The starting design is a nanobody of 125 residues, and the modelling finds no settled way for it to sit on its target, a HlyC/CorC family transporter from Alphaproteobacteria. All structures and binding effects here are model predictions, so experiments might show something different.

The target sequence, which may be one domain of the protein, is: MTIEDVMVPRADIVALSAAAPLEEVVAAVEQSRHSRLPLFEKDLDRIVGMIHVKDVLAHIGKPNTPSLKDLAREVLFVSPAMLVLDLLLEMRLKRTHMALVVDEFGGIDGLATIEDLVEEIVGDIEDEHDIAEPPQLETRPDGTLVADARATLEDFEAAVGEVLTDDEREDLDTLGGLVFNLVGRVPSRGELVSHPSGLEFEVLDSDPRRLKRLRVRNLPADE

The starting nanobody is: EVQLVESGGGVVQPGGSLRLSCAASGFTISTSNMYWYRQAAGIERELIASIIPDDSTFYVDSVKGRFTISRDNSENTMYLQMNSLRAEDTGLYYCAKAKKSSHYVRFSYSDADYWGQGTLVTVSS

Here is the predicted structure of the unmutated complex.
Amino acid sequence: MTIEDVMVPRADIVALSAAAPLEEVVAAVEQSRHSRLPLFEKDLDRIVGMIHVKDVLAHIGKPNTPSLKDLAREVLFVSPAMLVLDLLLEMRLKRTHMALVVDEFGGIDGLATIEDLVEEIVGDIEDEHDIAEPPQLETRPDGTLVADARATLEDFEAAVGEVLTDDEREDLDTLGGLVFNLVGRVPSRGELVSHPSGLEFEVLDSDPRRLKRLRVRNLPADE
Amino acid sequence: EVQLVESGGGVVQPGGSLRLSCAASGFTISTSNMYWYRQAAGIERELIASIIPDDSTFYVDSVKGRFTISRDNSENTMYLQMNSLRAEDTGLYYCAKAKKSSHYVRFSYSDADYWGQGTLVTVSS
């Protein structure tokens, strides 16, 4: 699976001028339905960074607003032939959230975000009978949590408390995506995956293409 | 009243050049998102070039390096300089204006709301 297979194609990219006033970011996000927008200077194919709407919202209605360029985050420039897993590793290592896909002439063919890449991997593991059931989170008497891999990270943290980093909440949607991101592959049944918070994920059910169920150990147990 | 009038179309040989003009009235061209579209027979109208108020430009791959969009503020006129013309460049060329001025664009799609009547370009020997 290459980036070309999963990227947002050129025609669908919405980009923002680095000279734009901050107020236009909200309108652009509403128009594009994306929280991350590439920034350009002078030429739409000359991307100089990325704006996340949350970085702008902190400055709306306040004096001495910074420029979009001051708030911009770095992007990667990658080949359409790059493998999805290789890009995921690179984004994690460099803490970047967007990659621009370039052709051999330097033109922009598309873009990919870390959340899009993770969703593509996690989305491949569903089948028709799993779609019929809602995701479950179930606290056990022994203090562990049994969870469907499709459970959202929002629902997970509502159940166990805030244990994830801001980047994890921003970049990932589901427990399955989180575990995949920690390992870089679909782990096997019975495998244990450690999270930096001290949590431990036991894979209760998976197959080579998808993660299905987890047991979460070492939950916060404060009194 | 917003009006856009294209001119400069005609018949030209392959490899030749043409310069299209879009005379604007009812608004200030230099503060608007402006576009050139092209429509070949039997095909949907396609965006080929854009210019926004900070003079940032965009071109589709098929014309990049051959076509140049520009403005003349004193004449309230936009131009499309077309060089190295090919047979596939034949079609009706439209100028267009965004409904609102903005600093964001789609790469191959625009918010054009006001259109000229078009000027015909024919590239043939």

Residues are numbered sequentially along each chain, not by an antibody scheme. Each round makes one edit to the parent, meaning the best design so far.

Round 1 changes D to L at position 54, in the binder's CDR2 loop, replacing an acid with a nonpolar side chain of similar size. With the parent's placement uncertain, D54 has no contacts to assign. The prediction is a probable impairment of binding, and the parent stays. The variant has no dependable placement either, so there are no contacts to explain the difference.

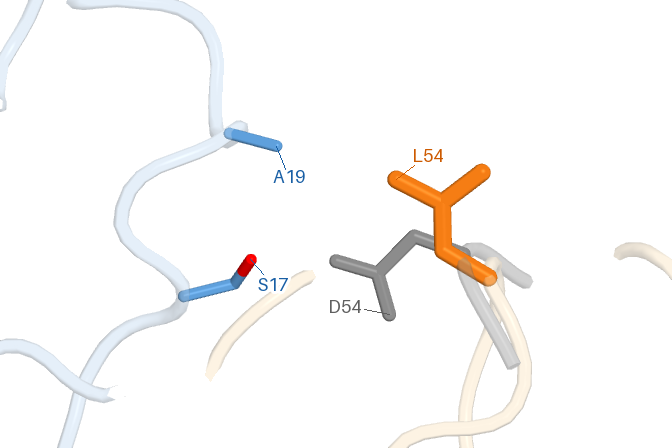
D to L at binder position 54 is shown near target S17 and A19, with the old side chain in gray, the new one in orange and target residues in blue. In every panel, a dashed line is a polar contact in that particular model; only those that persist from model to model count as bonds in the text.

Round 2 changes S to F at position 56, also in CDR2, putting a large aromatic ring in place of a small polar group whose partners are unknown. Compared with the parent, the computed result is worse, and the edit is dropped. The nanobody still has no clear position on the target. The site may suit a small residue, although no reliable structure supports that guess.

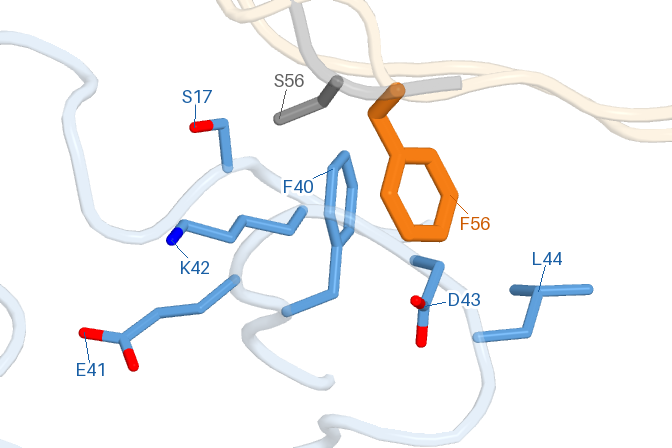
S to F at binder position 56 is shown with target S17 and the stretch from F40 to L44.

Round 3 changes S to N at position 56, so the same serine, still without assignable contacts, becomes a somewhat larger amide. This is predicted to be an affinity-reducing change, and S56 remains. Again no trustworthy complex emerges. Since both a polar and a nonpolar replacement fall behind serine, added size is a plausible common cause.

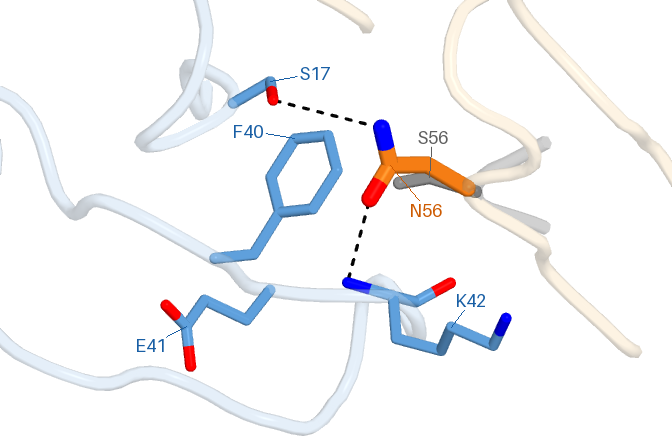
S to N at binder position 56 is shown with target S17, F40, E41 and K42.

Round 4 changes F to L at position 107, in CDR3, exchanging a rigid ring for a smaller, branched hydrocarbon. What F107 touches in the parent cannot be said. It seems from the modelling that this variant binds far more strongly, and it becomes the parent. The nanobody now takes a definite position, with L107 resting against target R10 and L44. Leucine can pack against both another leucine and the hydrocarbon stem of an arginine, and it probably fits a space that accommodates phenylalanine poorly. Two hydrophobic residues need not be interchangeable, because shape matters too.

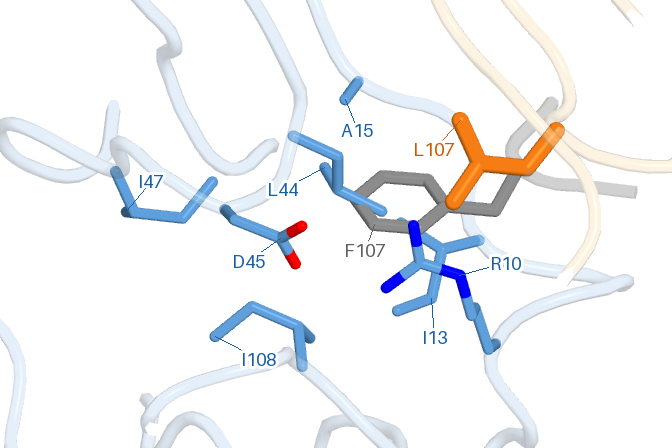
F to L at binder position 107 is shown among target residues including R10, I13, A15 and L44.

Round 5 changes D to Y at position 54. In the new parent, D54 makes a hydrogen bond to target S17. Relative to that parent, the edit greatly weakens the predicted association and is discarded. The complex loses its defined arrangement. A likely reading is that the long tyrosine ring cannot put an oxygen where the short aspartate does.

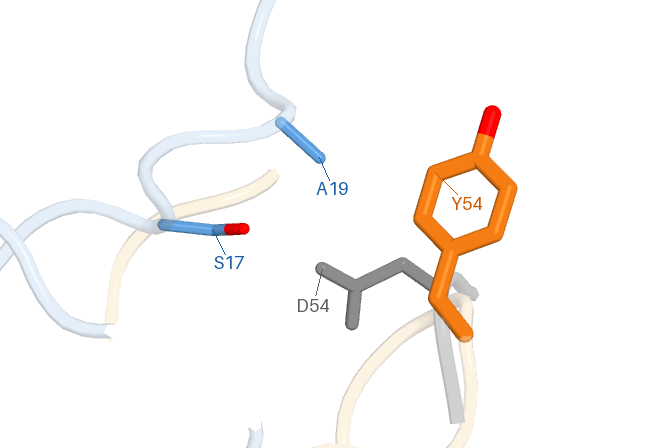
D to Y at binder position 54 is shown beside target S17 and A19.

Round 6 changes D to G at position 54, removing the side chain that bonds to target S17. This variant of the parent is expected to be a much weaker binder, so D54 stays. It too cannot be placed reliably. Glycine adds no bulk, so crowding alone cannot account for the results here. Leucine, tyrosine and glycine all lack aspartate's short carboxylate, which suggests that this group matters, either for the hydrogen bond or for the shape of the loop.

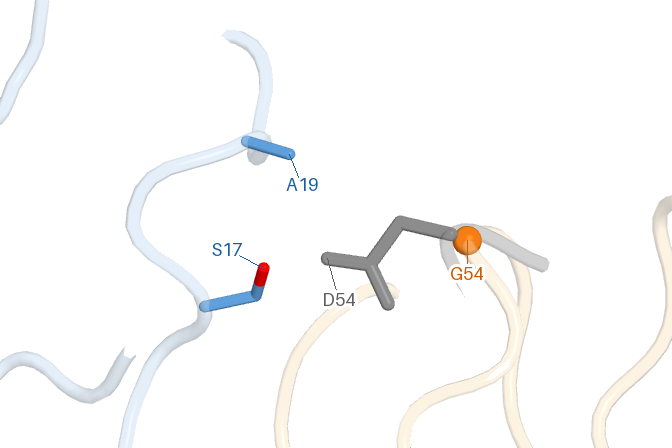
D to G at binder position 54 is shown beside target S17 and A19.

Round 7 changes Y to W at position 104, in CDR3. The tyrosine lies against target L16, A27, A28 and Q31, and hydrogen bonds to Q31. The prediction is a probable improvement, and a large one, so W104 joins L107 in the parent. Tryptophan keeps the packing with L16, A28 and Q31, while the A27 contact and the hydrogen bond disappear. The gain therefore does not come from new partners. This patch, formed by a helix and a neighboring loop, is largely nonpolar, and it may prefer a broad indole to a ring tipped with a hydroxyl.

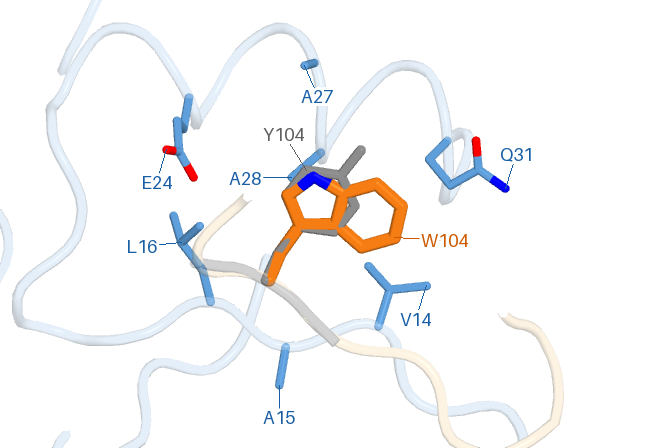
Y to W at binder position 104 is shown with target residues including L16, A27, A28 and Q31.

Round 8 changes S to H at position 108, in CDR3. The serine nestles against target A11, pairs with it backbone to backbone, and makes further hydrogen bonds to the A11 backbone and to target D12. Against the parent, the computed result is far worse, and the edit is dropped. Histidine still touches A11 but keeps none of those bonds. Binder L107 also loses its backbone bond to A11, and binder V105 loses contact with target F40. The ring probably holds the loop away from a surface that serine can approach closely, disturbing its neighbors as well.

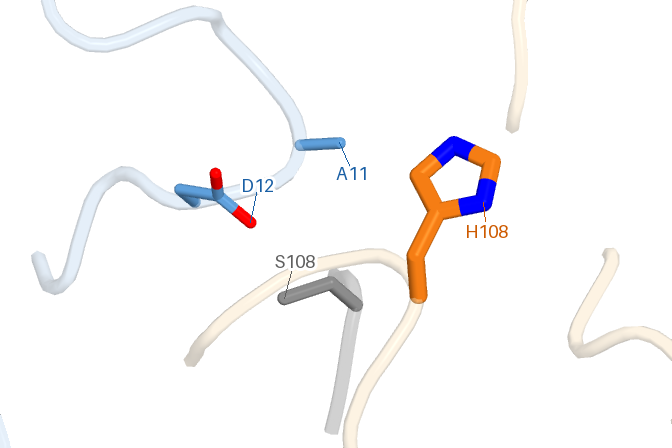
S to H at binder position 108 is shown with target A11 and D12.

Round 9 changes W to N at position 104, putting a small amide where the indole covers target L16, A28 and Q31. In the modelled complex this is a strongly affinity-reducing change, and W104 is retained. The variant has no well-defined placement. Asparagine is presumably too short and too polar to cover this patch, in keeping with the reading from round 7.

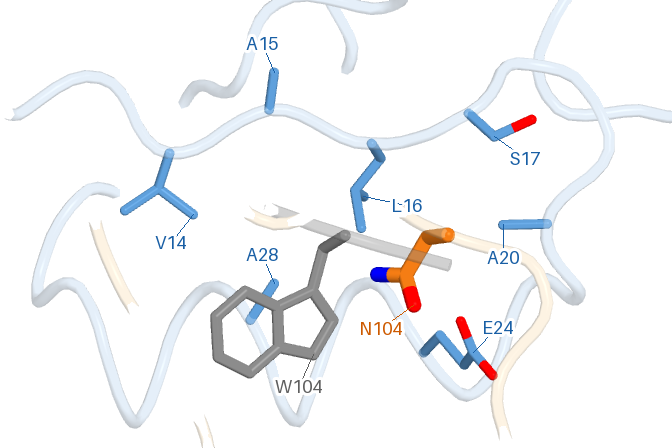
W to N at binder position 104 is shown with target residues including V14, L16, E24 and A28.

Round 10 changes V to Y at position 105, in CDR3. The valine's backbone hydrogen bonds to the backbone of target A15, and its side chain meets target F40. The variant appears in the prediction to bind far less strongly than the parent, and it is set aside. Its position on the target becomes uncertain. A backbone bond holds a residue close to its partner, which may leave too little room here for tyrosine.

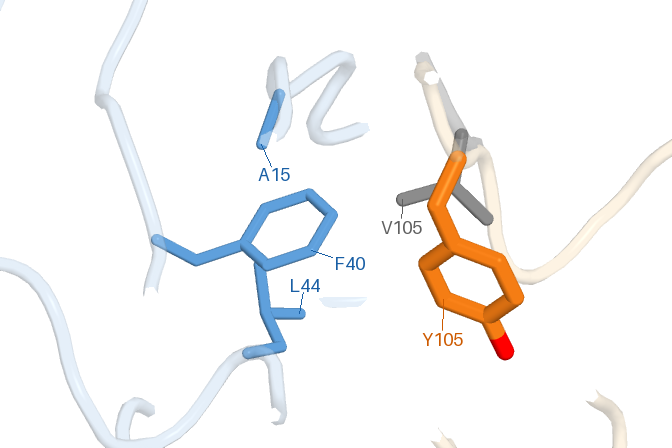
V to Y at binder position 105 is shown with target A15, F40 and L44.

Round 11 changes V to L at position 105, adding a single carbon to the residue that pairs with target A15 and touches F40. Relative to the parent, this greatly weakens the computed association, and V105 stays. Leucine preserves both interactions, but contacts shift elsewhere. Binder F58 leaves target F40 and D43 and meets R10, while packing against target D12 passes from binder R106 to S108. The local contacts do not explain the loss. Taken with the tyrosine result, the shifts suggest that a side chain larger than valine disturbs how the whole nanobody is seated.

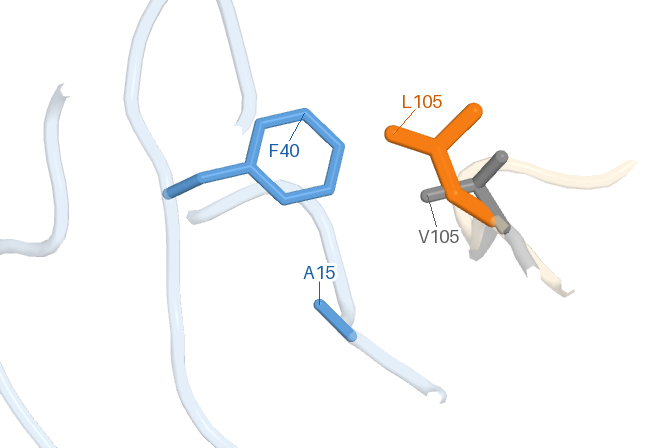
V to L at binder position 105 is shown with target A15 and F40.

Round 12 changes H to Y at position 103, in CDR3. The histidine pairs backbone to backbone with target S17, lies against A20, P21 and E24, and hydrogen bonds to E24 through both backbone and side chain. The variant is predicted to be about as effective a binder as the parent, which keeps H103. Tyrosine retains the S17 bond and the packing, adds packing against S17, and gives up the bonds to E24. Either those bonds contribute little or the added contact makes up for them.

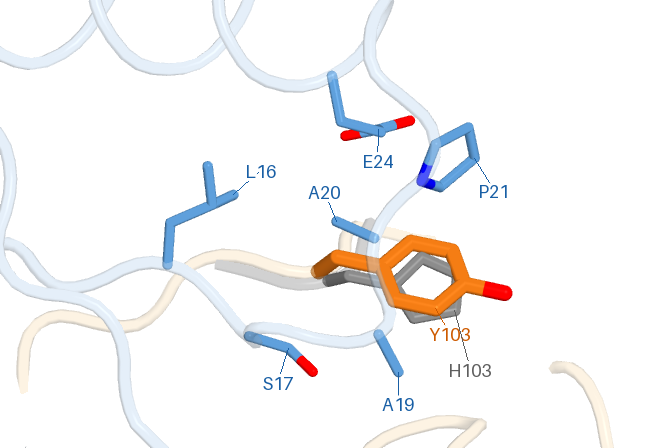
H to Y at binder position 103 is shown with target residues including S17, A20, P21 and E24.

Round 13 changes S to A at position 102, removing the hydroxyl from a CDR3 residue that only grazes target E24. The prediction is a probable impairment, and a large one, so the serine is kept. Alanine grazes E24 in the same way, though binder V105 loses its contact with target F40. Nothing at position 102 itself explains so large an effect. The hydroxyl may help to hold CDR3 in shape, so a residue with little contact is not necessarily free to change.

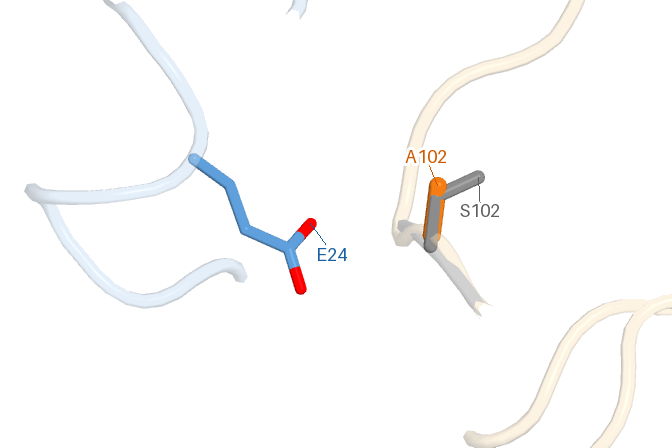
S to A at binder position 102 is shown near target E24.

Round 14 changes W to M at position 104, offering a flexible, nonpolar chain in place of the ring on target L16, A28 and Q31. The computed result is about level with the parent, and W104 stays. Methionine touches A28 and Q31 and reaches target V14 instead of L16. Next door, binder H103 gains packing against target S17 and loses it against P21. An aromatic ring seems unnecessary at 104. What tryptophan and methionine share, unlike tyrosine and asparagine, is a sizeable hydrophobic side chain without a strongly polar tip.

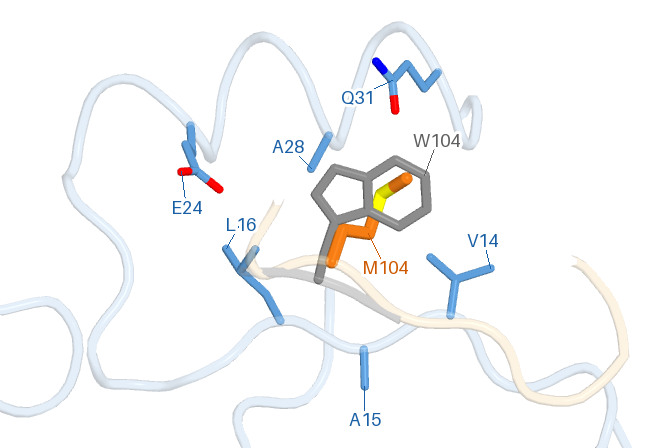
W to M at binder position 104 is shown with target residues including V14, L16, A28 and Q31.

Round 15 changes H to I at position 103, where histidine bonds to target S17 and E24 and lies across A20 and P21. This is modelled as a strongly affinity-reducing change, and the parent is unchanged. No reliable arrangement is found for the variant. Tyrosine gives up the E24 bonds at no apparent cost, so their loss is unlikely to be the whole reason. More probably the site favors a flat ring, and isoleucine, which branches close to the backbone, may hinder the pairing with S17.

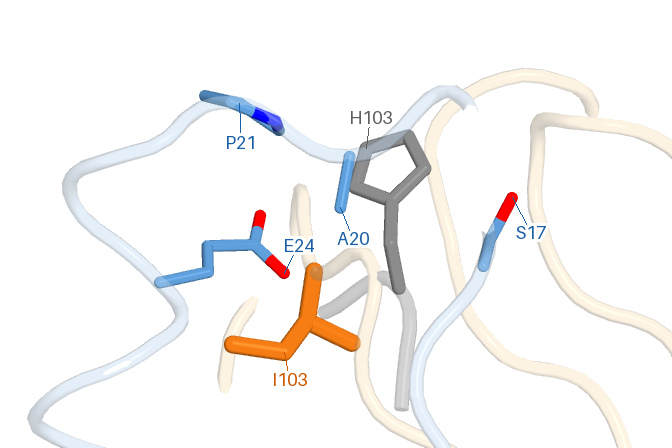
H to I at binder position 103 is laid onto the parent's pose, with target S17, A20, P21 and E24.

Round 16 changes F to I at position 58, in CDR2, where the ring contacts target F40, D43 and L44. The modelling suggests that this variant binds more strongly than the parent, and the edit is carried forward. Isoleucine touches only L44, but binder D54 now meets target A19, and the backbone of binder Y59 hydrogen bonds to target R10. Binder D61 also comes near target D109, a potentially unfavorable meeting of negative charges. The smaller side chain may let the surrounding segment settle closer, with gains that outweigh this cost.

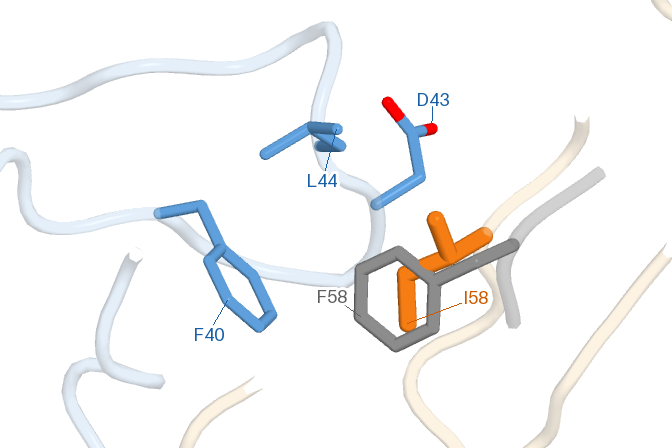
F to I at binder position 58 is shown with target F40, D43 and L44.

The best design overall combines F to L at position 107, Y to W at position 104 and F to I at position 58. It is predicted to bind far better than the start, through a confidently modelled interface.

Its sequence is: EVQLVESGGGVVQPGGSLRLSCAASGFTISTSNMYWYRQAAGIERELIASIIPDDSTIYVDSVKGRFTISRDNSENTMYLQMNSLRAEDTGLYYCAKAKKSSHWVRLSYSDADYWGQGTLVTVSS

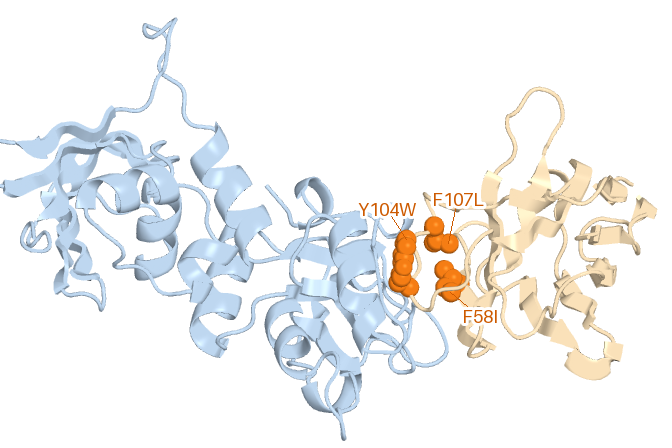
The whole final complex is shown with the target in pale blue, the binder in pale orange and the side chains that differ from the start as orange spheres.

The predictions favor a binder whose CDR3 runs closely along the target's loop from A11 to S17, held by backbone hydrogen bonds from binder positions 103, 105, 107 and 108. They favor a flat ring at 103, either histidine or tyrosine, and tryptophan or methionine at 104 to cover the patch around target A28. Compact valine suits 105 against target F40, leucine suits 107 beside target R10 and A11, and serine suits both 108 and 102. Binder R106 adds a salt bridge to target D12, although no edit tests its worth.

In CDR2, they favor aspartate at 54 for its bond to target S17, and isoleucine over phenylalanine at 58 against target L44. Serine at 56, which ends up against target F40 and K42, is also preferred, though only tested before the complex is well defined. Backbone bonds from binder T57 to target K42 and from Y59 to R10 extend the interface, as do salt bridges from framework D61 to target R10 and from K64 to D45, all untested by edits. The predictions argue against added bulk at 56, 105 or 108, phenylalanine at 107, a short polar residue at 104, isoleucine at 103, and removing either the carboxylate at 54 or the hydroxyl at 102.